A workshop handout on an antibody Fv and an AsnC/Lrp ligand-binding domain

The target is a transcription regulator AsnC/Lrp ligand binding domain-containing protein, and the sequence used here may be only one domain of it. Proteins of this family regulate transcription in bacteria and archaea. The binder is an antibody Fv, made of a heavy chain variable domain (VH) and a light chain variable domain (VL). Residues are numbered sequentially along each chain as shown, not by an antibody numbering scheme.

Target sequence: MTKNAGKIYLLINTEIGKERYVRDELRKLEHVNSADMITGRYDIIATLEGESVGEIFATVINSIRAIKGIVRTETNVVFN

Starting design, VH and VL: VH: EVQLVESGGGLVQPGGSLRLSCAASGFDSIDSIAHWVRQAPGKGLEWVASILVIFSYKSYADSVKGRFTISADTSKNTAYLQMNSLRAEDTAVYYCARERFRDIDEREPLPEYWGQGTLVTVSS VL: DIQMTQSPSSLSASVGDRVTITCRASQSIRNALAWYQQKPGKAPKLLIYSADYLASGVPSRFSGSRSGTDFTLTISSLQPEDFATYYCQQDRSSKRTFGQGTKVEIK

Predicted complex (target, then binder):
């Protein structure tokens, strides 16, 4: 447990029918520990971890942005 | 209306220093990435440095690492490039660019903004 | 570091021509590639992001495509305002590298 360790829950809505594709692409990315299809307001929840939140975003944000079929994301940074 | 205004360019001797500024207006800089991109006369674009403003996470091109420092002041909505130990090959127009780094939303534009550049000339 | 090799370095074309420009990445960058247009004395303008998404306000004659590590910018019918220099840029990593550029000149 370091003071600067970063963890993010990313909530994702996809285009209809793209849920499995988006989940599978997320699972391939660095810093993505898990990605799961869920019920409720969002279609997918992903967990991201790294040495810091800044590092996570600097290394994966454009790769996430480049996944086809994402409609919206919501970033939830974990507080400790 | 979003505007980015670079300043601080000029003529400097090799080994000298300059500080470039990029003042933003009409744009909330805290959720942004600021970039410096340079272009030597008659040459292509070269990425120099970036900062994820809210986290102060900085990245540098190998050609400038150790000599240049990128920073941001959120209270002034301004990004900076401190350039030390300048060399002739650092002569270029320096552009500031800004983009939103957070969350995708197809209903909101994710615009990228550029300034008009400031010239840095390193010459004896 | 990821290197972007852009070709051709220049080309001459007439209004109405179909123009293609290519970039090759030295390693996989998935879809994390942007295309920029730059006119003399002006800042670069984003045309395409994520390999094939048009930026806001960009005419539909511009399109992007990917095959593995090869990326293509296509202008389906060249217009007078399209004579410019075009750059690809990878943004997979925090070290965002540009290709060398392609100058599109009037024939």
């Amino acid at each position: 447990m370091t003071k600067n360790a970063g963890k993010i829950y990313l909530l994702i809505n996809t285009e209809i029918g793209k849920e499995r594709y988006v989940r599978d692409e997320l699972r391939k990315l660095e810093h993505v520990n898990s990605a799961d299809m869920i019920t409720g307001r969002y279609d997918i929840i992903a967990t991201l971890e790294g040495e810091s939140v800044g590092e996570i975003f600097a290394t994966v944000i454009n790769s996430i942005r480049a996944i086809k079929g994402i409609v919206r994301t919501e970033t939830n940074v974990v507080f400790n | 209306e979003v505007q980015l205004v670079e300043s601080g360019g000029g003529l400097v001797q090799p080994g000298g220093s300059l500080r470039l500024s990029c003042a933003a207006s009409g744009f909330d800089s805290i959720d942004s990435i600021a970039h410096w991109v340079r272009q030597a006369p008659g040459k292509g674009l070269e990425w120099v440095a970036s900062i994820l403003v809210i986290f102060s996470y900085k990245s540098y091109a190998d050609s400038v690492k150790g000599r240049f420092t990128i920073s941001a002041d959120t209270s002034k909505n301004t990004a900076y490039l401190q350039m030390n130990s300048l060399r002739a090959e650092d002569t270029a127009v320096y552009y500031c660019a800004r983009e939103r780094f957070r969350d995708i939303d197809e209903r909101e534009p994710l615009p990228e903004y550029w300034g008009q550049g400031t010239l840095v000339t390193v010459s004896s | 570091d990821i290197q972007m090799t852009q070709s051709p370095s220049s080309l001459s074309a007439s209004v109405g021509d179909r123009v293609t420009i290519t970039c090759r990445a030295s390693q996989s960058i998935r879809n994390a590639l942007a295309w920029y247009q730059q006119k003399p004395g002006k800042a670069p303008k984003l045309l395409i992001y994520s390999a094939d998404y048009l930026a806001s306000g960009v005419p539909s004659r511009f399109s992007g495509s990917r095959s593995g590590t090869d990326f293509t910018l296509t202008i389906s019918s060249l217009q007078p305002e399209d004579f410019a220099t075009y750059y690809c840029q990878q943004d997979r990593s925090s070290k965002r590298t540009f290709g060398q550029g392609t100058k599109v000149e009037i024939k």

The site on the target has two main parts. One is a helical stretch from V53 to A66, which offers the aromatic ring of F57, small residues such as G54, A58 and S63, and the charged R65. The other is the strand from V71 to V77, with the loop residues K68 and I70 just before it. E25, K28 and L29 sit at the edge. In the starting design, VH reaches the first part of the helix through CDR-H2 and the strand through CDR-H3, while VL covers the rest of the helix and K68.

The structures and the effects on binding are all presumably reasonable guesses from a structure prediction model; nothing here is a laboratory measurement. Whether any of these designs really binds is unknown. Each mutant below is made from the parent, meaning the best design so far, and is compared with it. Try guessing each answer before reading it.

Q: Please excuse the basic question, but what does VH R107M, in CDR-H3, do to affinity for the target?

A: It reduces it, according to the prediction, so the parent stays as it is. In the parent, VH R107 sits close to R72 of the target, and the two positive charges should repel each other. Methionine removes that clash of charges, yet the model can't place the new side chain with any confidence. On charge alone one might expect a gain, so the contacts don't explain this result.

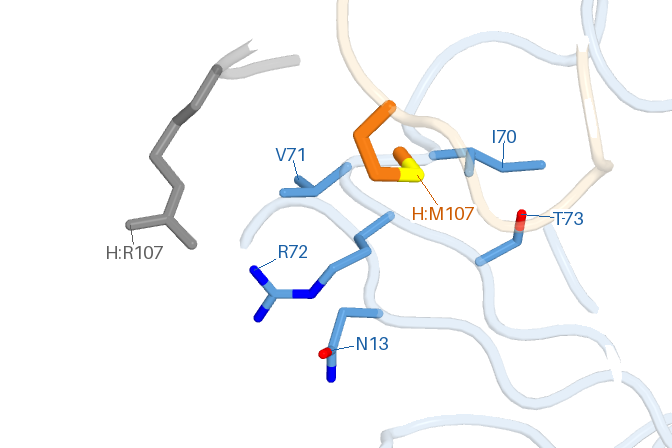
Close-up of VH R107M, with the old side chain in gray, the new one in orange and target residues including V71, R72 and T73 in blue; the mutant is laid onto the parent's pose. Only one of the repeated predictions is pictured each time, with dashes for its possible hydrogen bonds; the description keeps to bonds found in a majority of the models.

Q: Does the VL R30E + D91A mutant, edited in CDR-L1 and CDR-L3, outperform the parent at binding?

A: No, the two are predicted to perform about alike, and the parent is kept. VL R30 forms a salt bridge with E25 of the target and packs against L29; glutamate instead puts a negative charge near a negative charge. At VL 91 little changes, because the hydrogen bond to N62 comes from the binder's backbone and survives the switch to alanine. Nearby, VL R92 picks up hydrogen bonds to S63 and to the backbone of T59, which may make up for the lost salt bridge. The edits were made together, so their separate effects are unknown.

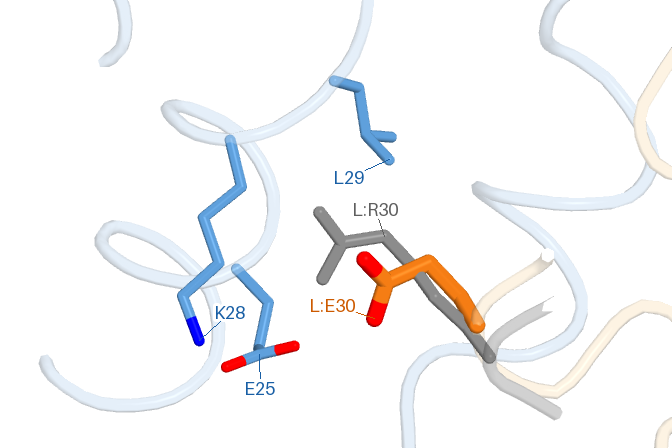
Close-up of VL R30E, with target residues E25, K28 and L29.

Q: Does the VL A32S + R92G mutant, edited in CDR-L1 and CDR-L3, still hold onto the target as well as before?

A: Yes, and far better, by the model's estimate; both edits are carried forward into a new parent. VL A32 makes only slight contact with A66 of the target, whereas S32 forms a hydrogen bond with S63. At VL 92, both the long, charged arginine and the glycine touch T59 and S63 only lightly. Elsewhere VH I104 gains packing against I64, while VH L52 loses its contact with F57. A small polar side chain facing S63 is a plausible source of the gain, but the pair was never split, so neither edit can claim the credit.

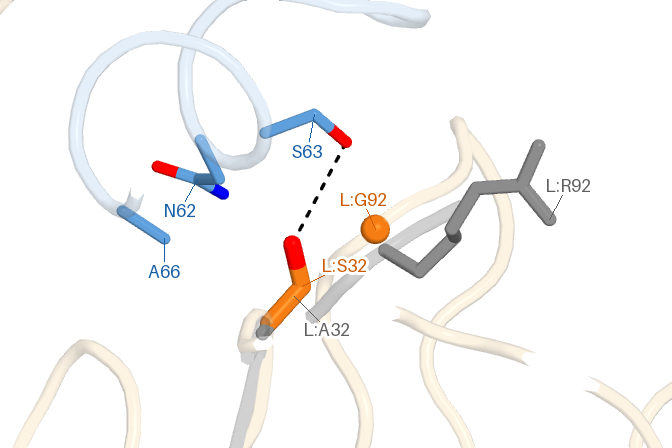
Close-up of VL A32S + R92G, with target residues N62, S63 and A66.

Q: Would VH R102L, in CDR-H3, tighten or loosen the grip on the target?

A: Neither, likely: the predicted binding is about the same, and the parent keeps its arginine. VH R102 contributes a hydrogen bond from its backbone to R65 of the target. With leucine that bond is gone, and the new side chain packs on F57 instead. VH L52 also moves into contact with F57 and A58. The likely reading is an even trade, with greasy contact replacing a polar one.

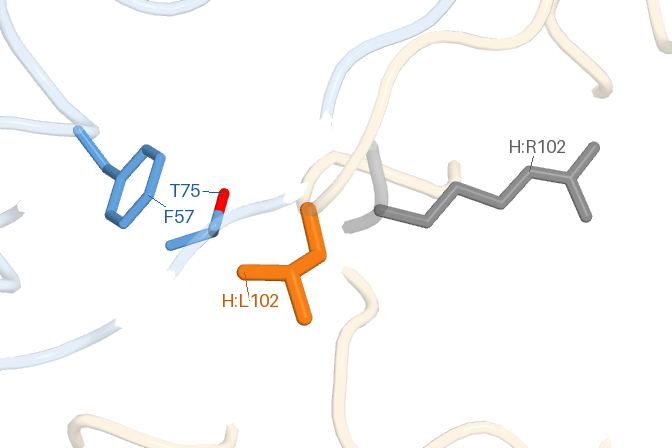
Close-up of VH R102L, with target residues F57 and T75.

Q: Please excuse the basic question, but what does VH L52H + VL S93N, in CDR-H2 and CDR-L3, do to affinity for the target?

A: It reduces it, the model predicts, and neither edit is kept. VH L52 rests against G54 of the target; histidine leaves G54 and packs on F57. VL 93 lies at the margin, lightly touching A58 and T59 with either residue. VH F101 gains a contact with I61, but that doesn't rescue the mutant. Histidine is more polar than leucine and may suit this largely nonpolar patch less well, though the result belongs to the pair.

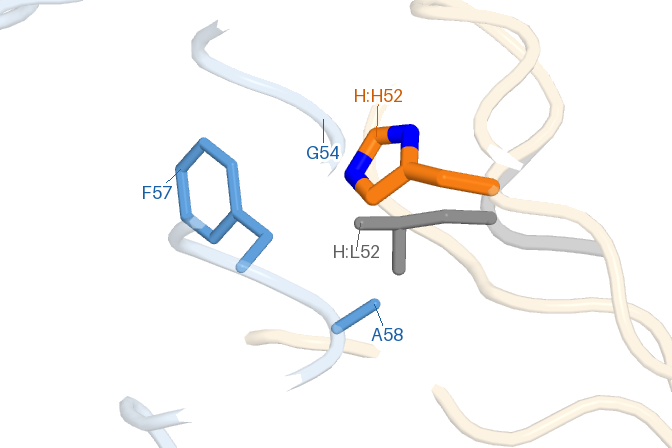
Close-up of VH L52H, with target residues G54, F57 and A58.

Q: Does the VH Y57K + VL S32R mutant, edited in CDR-H2 and CDR-L1, outperform the parent at binding?

A: No, it is predicted to underperform by a wide margin, and the parent stands. VH Y57 packs against G54, E55 and A58 of the target, and VL S32 holds its hydrogen bond to S63. In the mutant, neither the lysine nor the arginine can be placed reliably, so both sets of contacts drop out. Swapping an aromatic ring and a small polar group for long, charged chains probably costs the fit at one or both places, but this mutant can't say which matters more.

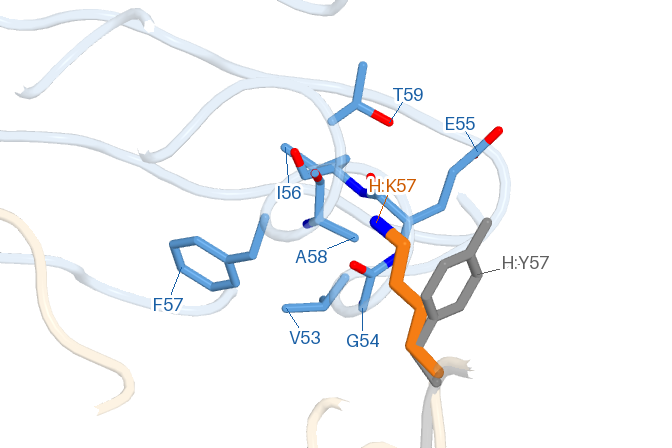
Close-up of VH Y57K, laid onto the parent's pose, with target residues including G54, E55 and A58.

Q: Does the VH F55Y mutant, edited in CDR-H2, still hold onto the target as well as before?

A: Yes, and even better, according to the prediction, so Y55 joins the parent. Phenylalanine and tyrosine pack on the same target residues: V53, G54 and F57. The edit keeps the aromatic ring and adds one hydroxyl group. No new contact is seen for that group, so the listed contacts don't show where the gain comes from.

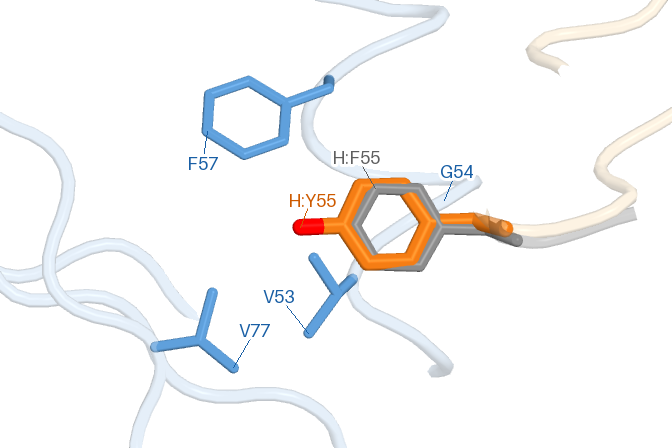
Close-up of VH F55Y, with target residues V53, G54, F57 and V77.

Q: Would VH P111R, near the end of CDR-H3, tighten or loosen the grip on the target?

A: Tighten it, the model expects, and the edit is carried forward. This is a surprising place for a gain, because neither proline nor arginine makes a steady contact with the target. The changes show up elsewhere: VL Y49 now packs on R65 of the target, while VH R102 loses its backbone hydrogen bond to that same residue. An indirect effect on the binder's own shape is possible, but the contacts don't settle it.

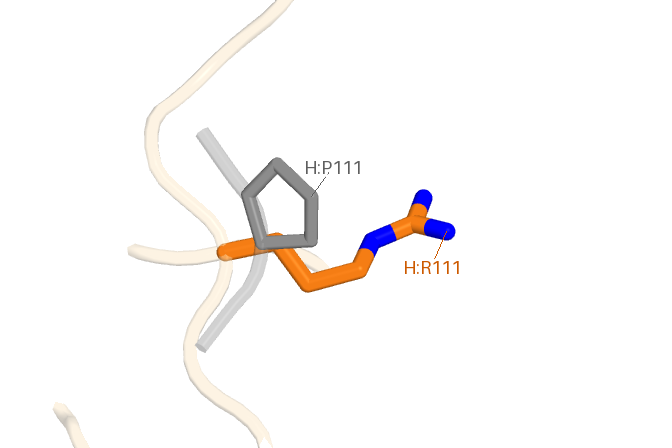
Close-up of VH P111R, where no target residue is close enough to be drawn.

Q: Please excuse the basic question, but what does VL D91F + G92S, in CDR-L3, do to affinity for the target?

A: It reduces it, by prediction, and the parent keeps D91 and G92. In the parent these neighbors make backbone hydrogen bonds to the target, D91 to N62 and G92 to S63. With the edits, F91 still packs on N62 but its hydrogen bond is lost, and S92 only brushes T59 and S63. The larger side chains may push the loop out of its hydrogen-bonding position. Since both changed at once, the fault can't be pinned on one.

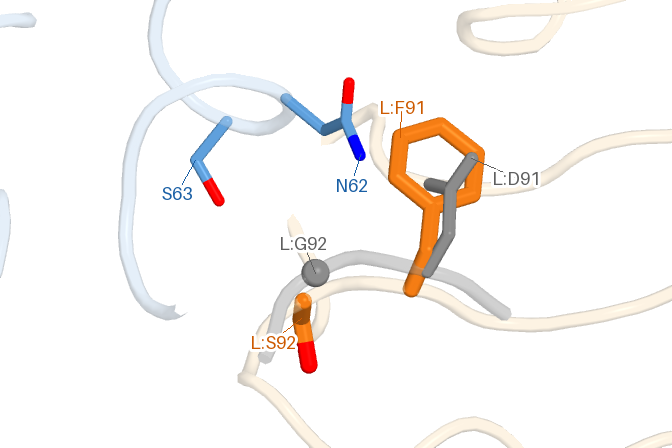
Close-up of VL D91F + G92S, with target residues N62 and S63.

Q: Does the VH E106S mutant, edited in CDR-H3, outperform the parent at binding?

A: No, they are predicted to perform about alike, and the parent is unchanged. VH E106 lies near E15 of the target, an unfavorable pairing of negative charges, while its backbone bonds to the backbone of V71 and the residue packs there. Serine removes the repulsion, keeps the V71 contacts and adds a hydrogen bond from its side chain to the V71 backbone. The near-tie suggests that the shared backbone bond matters more here than the side chain.

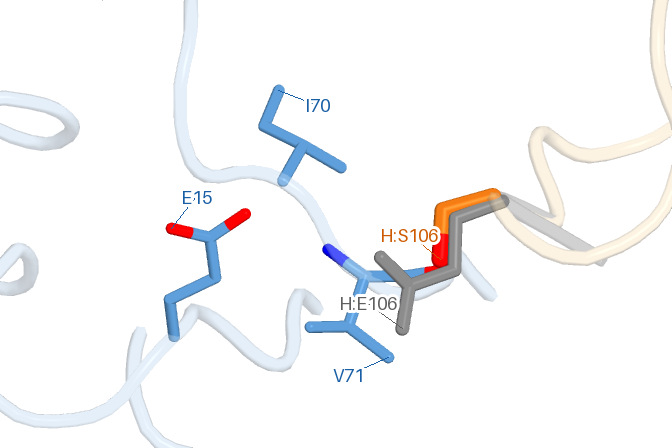
Close-up of VH E106S, with target residues E15, I70 and V71.

Q: Does the VL S94K mutant, edited in CDR-L3, still hold onto the target as well as before?

A: Yes, about as well, in the model's view, but no better, so serine stays. VL S94 packs on A58 of the target. Lysine spreads over E55, A58 and T59 and forms a salt bridge with E55, as its positive charge would allow. VL R30 also regains its salt bridge with E25. Why this richer set of contacts brings no predicted gain isn't clear from the contacts themselves.

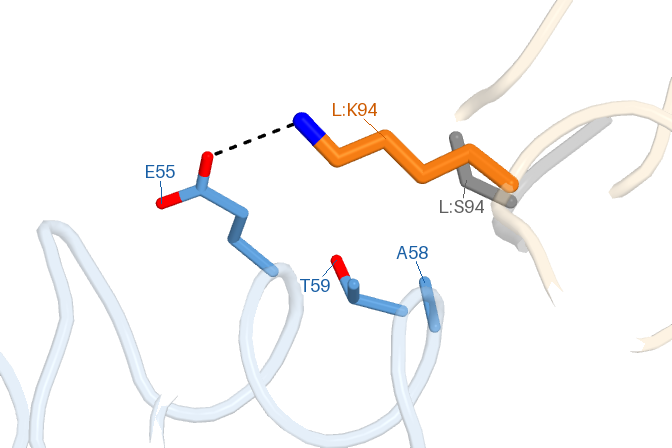
Close-up of VL S94K, with target residues E55, A58 and T59.

Q: Would VH Y55P, in CDR-H2, tighten or loosen the grip on the target?

A: Loosen it, and severely, if the prediction holds; the parent keeps its tyrosine. VH Y55 packs on V53, G54 and F57 of the target. Proline still reaches V53 and G54 but loses F57. VH L52 picks up F57, and VH F101 picks up I61, without making good the loss. Proline has no aromatic ring to set against F57, which is a likely reason for the drop.

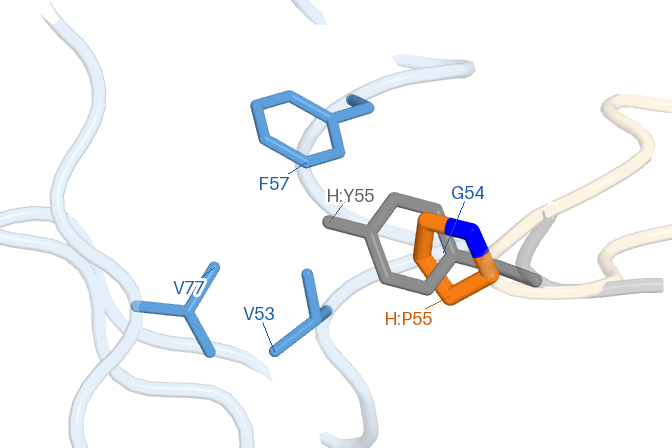
Close-up of VH Y55P, with target residues V53, G54, F57 and V77.

Q: Please excuse the basic question, but what does VH I104D + D105W, in CDR-H3, do to affinity for the target?

A: It reduces it, the model predicts, and the parent remains. VH I104 packs on I64, R65 and T73 of the target and bonds to T73 through its backbone; D105 only grazes V71 and R72. In the mutant, W105 takes over the backbone bond to T73 and packs on R65, I70, R72 and T73, while D104 turns to E74 and the backbone of T75. VH D103 loses its hydrogen bond to T73. Replacing a greasy side chain with a charged one at 104 may be part of the cost, but the edits weren't tested apart.

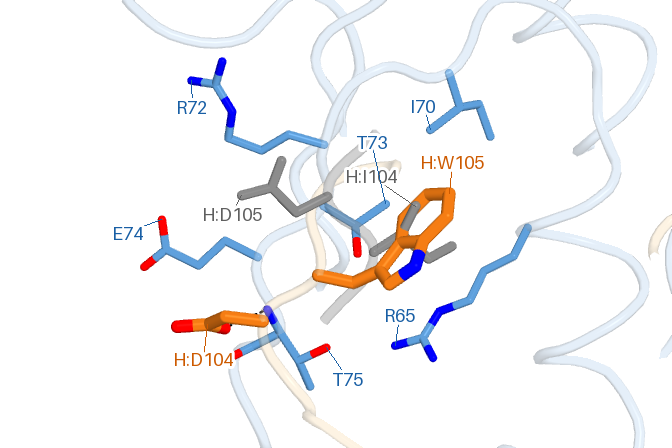
Close-up of VH I104D + D105W, with the old binder laid onto the new pose and target residues including R65, T73, E74 and T75.

Q: Does the VH Y55R + VL Y49D mutant, edited in CDR-H2 and in the framework beside CDR-L2, outperform the parent at binding?

A: No, it is predicted to underperform badly, and both tyrosines stay. VH Y55 packs on V53, G54 and F57 of the target, and VL Y49 packs on R65. Neither replacement can be placed with confidence, even though aspartate carries a charge opposite to that of R65. The loss of aromatic packing at both positions is a reasonable explanation, but their shares in the damage are unknown.

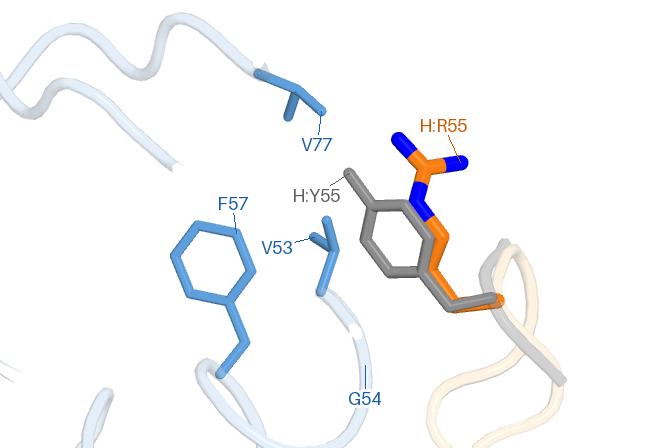
Close-up of VH Y55R, laid onto the parent's pose, with target residues V53, G54, F57 and V77.

Q: Does the VH E106D mutant, edited in CDR-H3, still hold onto the target as well as before?

A: Yes, just about as well, by the model's reckoning, and the parent keeps glutamate. Aspartate has the same charge on a slightly shorter side chain. It stays close to E15 of the target, keeps the backbone bond to V71 and packs there as before. With the same contacts and the same charge, little change is what one would expect.

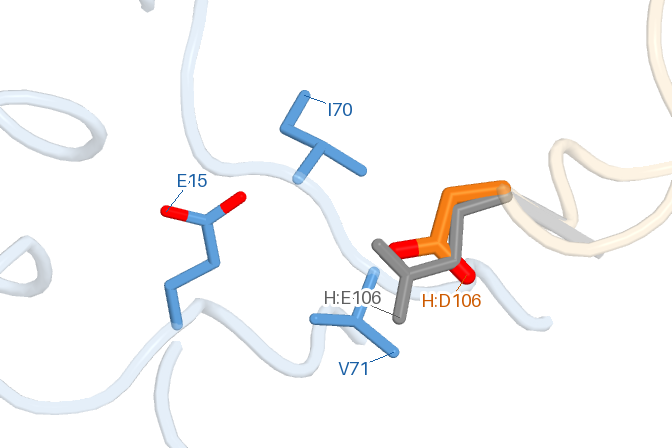
Close-up of VH E106D, with target residues E15, I70 and V71.

Q: Would VH L110Y, late in CDR-H3, tighten or loosen the grip on the target?

A: Neither, likely: predicted binding is about the same, and leucine is kept. VH L110 makes only marginal contact with R65 of the target, while the larger tyrosine packs on it properly. At the same time VH Y55 loses its packing on F57. The gain in one place may simply offset the loss in the other.

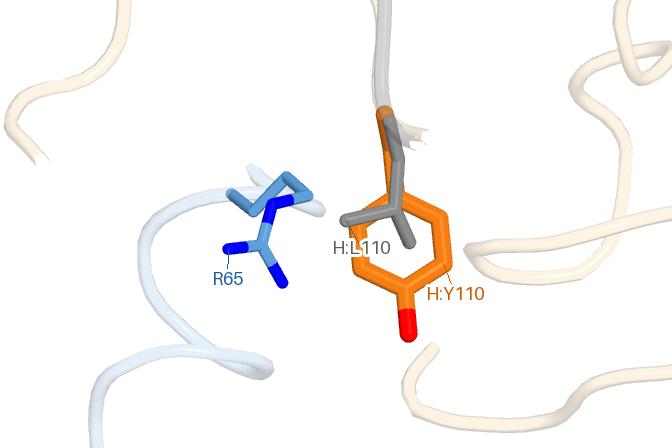
Close-up of VH L110Y, with target residue R65.

The overall best is therefore the parent as it stood after P111R. It carries VH F55Y and P111R together with VL A32S and R92G, and it is predicted to bind far better than the starting design.

Final design, VH and VL: VH: EVQLVESGGGLVQPGGSLRLSCAASGFDSIDSIAHWVRQAPGKGLEWVASILVIYSYKSYADSVKGRFTISADTSKNTAYLQMNSLRAEDTAVYYCARERFRDIDEREPLREYWGQGTLVTVSS VL: DIQMTQSPSSLSASVGDRVTITCRASQSIRNSLAWYQQKPGKAPKLLIYSADYLASGVPSRFSGSRSGTDFTLTISSLQPEDFATYYCQQDGSSKRTFGQGTKVEIK

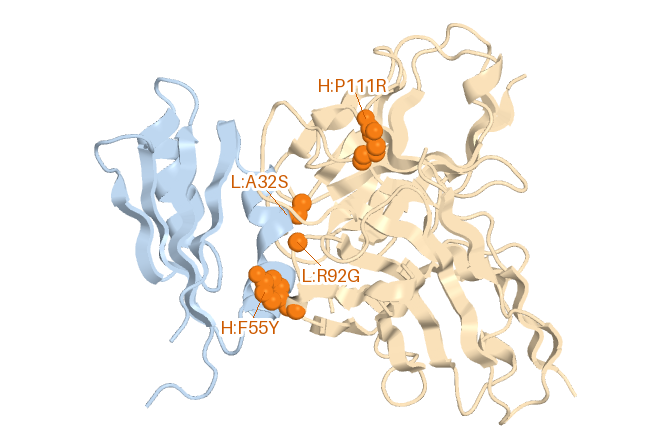
The whole final complex, with the target in pale blue, the binder in pale orange and the side chains that differ from the start as orange spheres.

What does this target want from a binder? The predictions favor an aromatic side chain at VH 55, over V53, G54 and F57, with tyrosine ahead of phenylalanine. Proline there is expected to be very costly, and arginine did badly in company with another edit. Tyrosine at VH 57 and leucine at VH 52 look worth keeping beside it, though each was changed only as part of a pair.

On the strand side, VH I104 offers greasy packing and backbone bonds to T73, and putting a charge there is doubtful. VH D103 bonds to T73 and T75 in the model but was never edited itself. At VH 106, glutamate, aspartate and serine score much alike, so the backbone bond to V71 seems to be the part to protect.

For VL, the predictions favor small residues facing N62 and S63: serine at 32 and glycine at 92, with bulk at 91 and 92 best avoided. These lessons come from paired edits and keep that doubt. VL Y49 against R65 and VL D52, in a salt bridge with K68, also look worth keeping, although D52 was never tested.

Extra contacts alone are a poor guide, as VL S94K shows. Arginine is favored at VH 107 and VH 111 for reasons the contacts don't reveal, so those are preferences to note rather than rules to extend.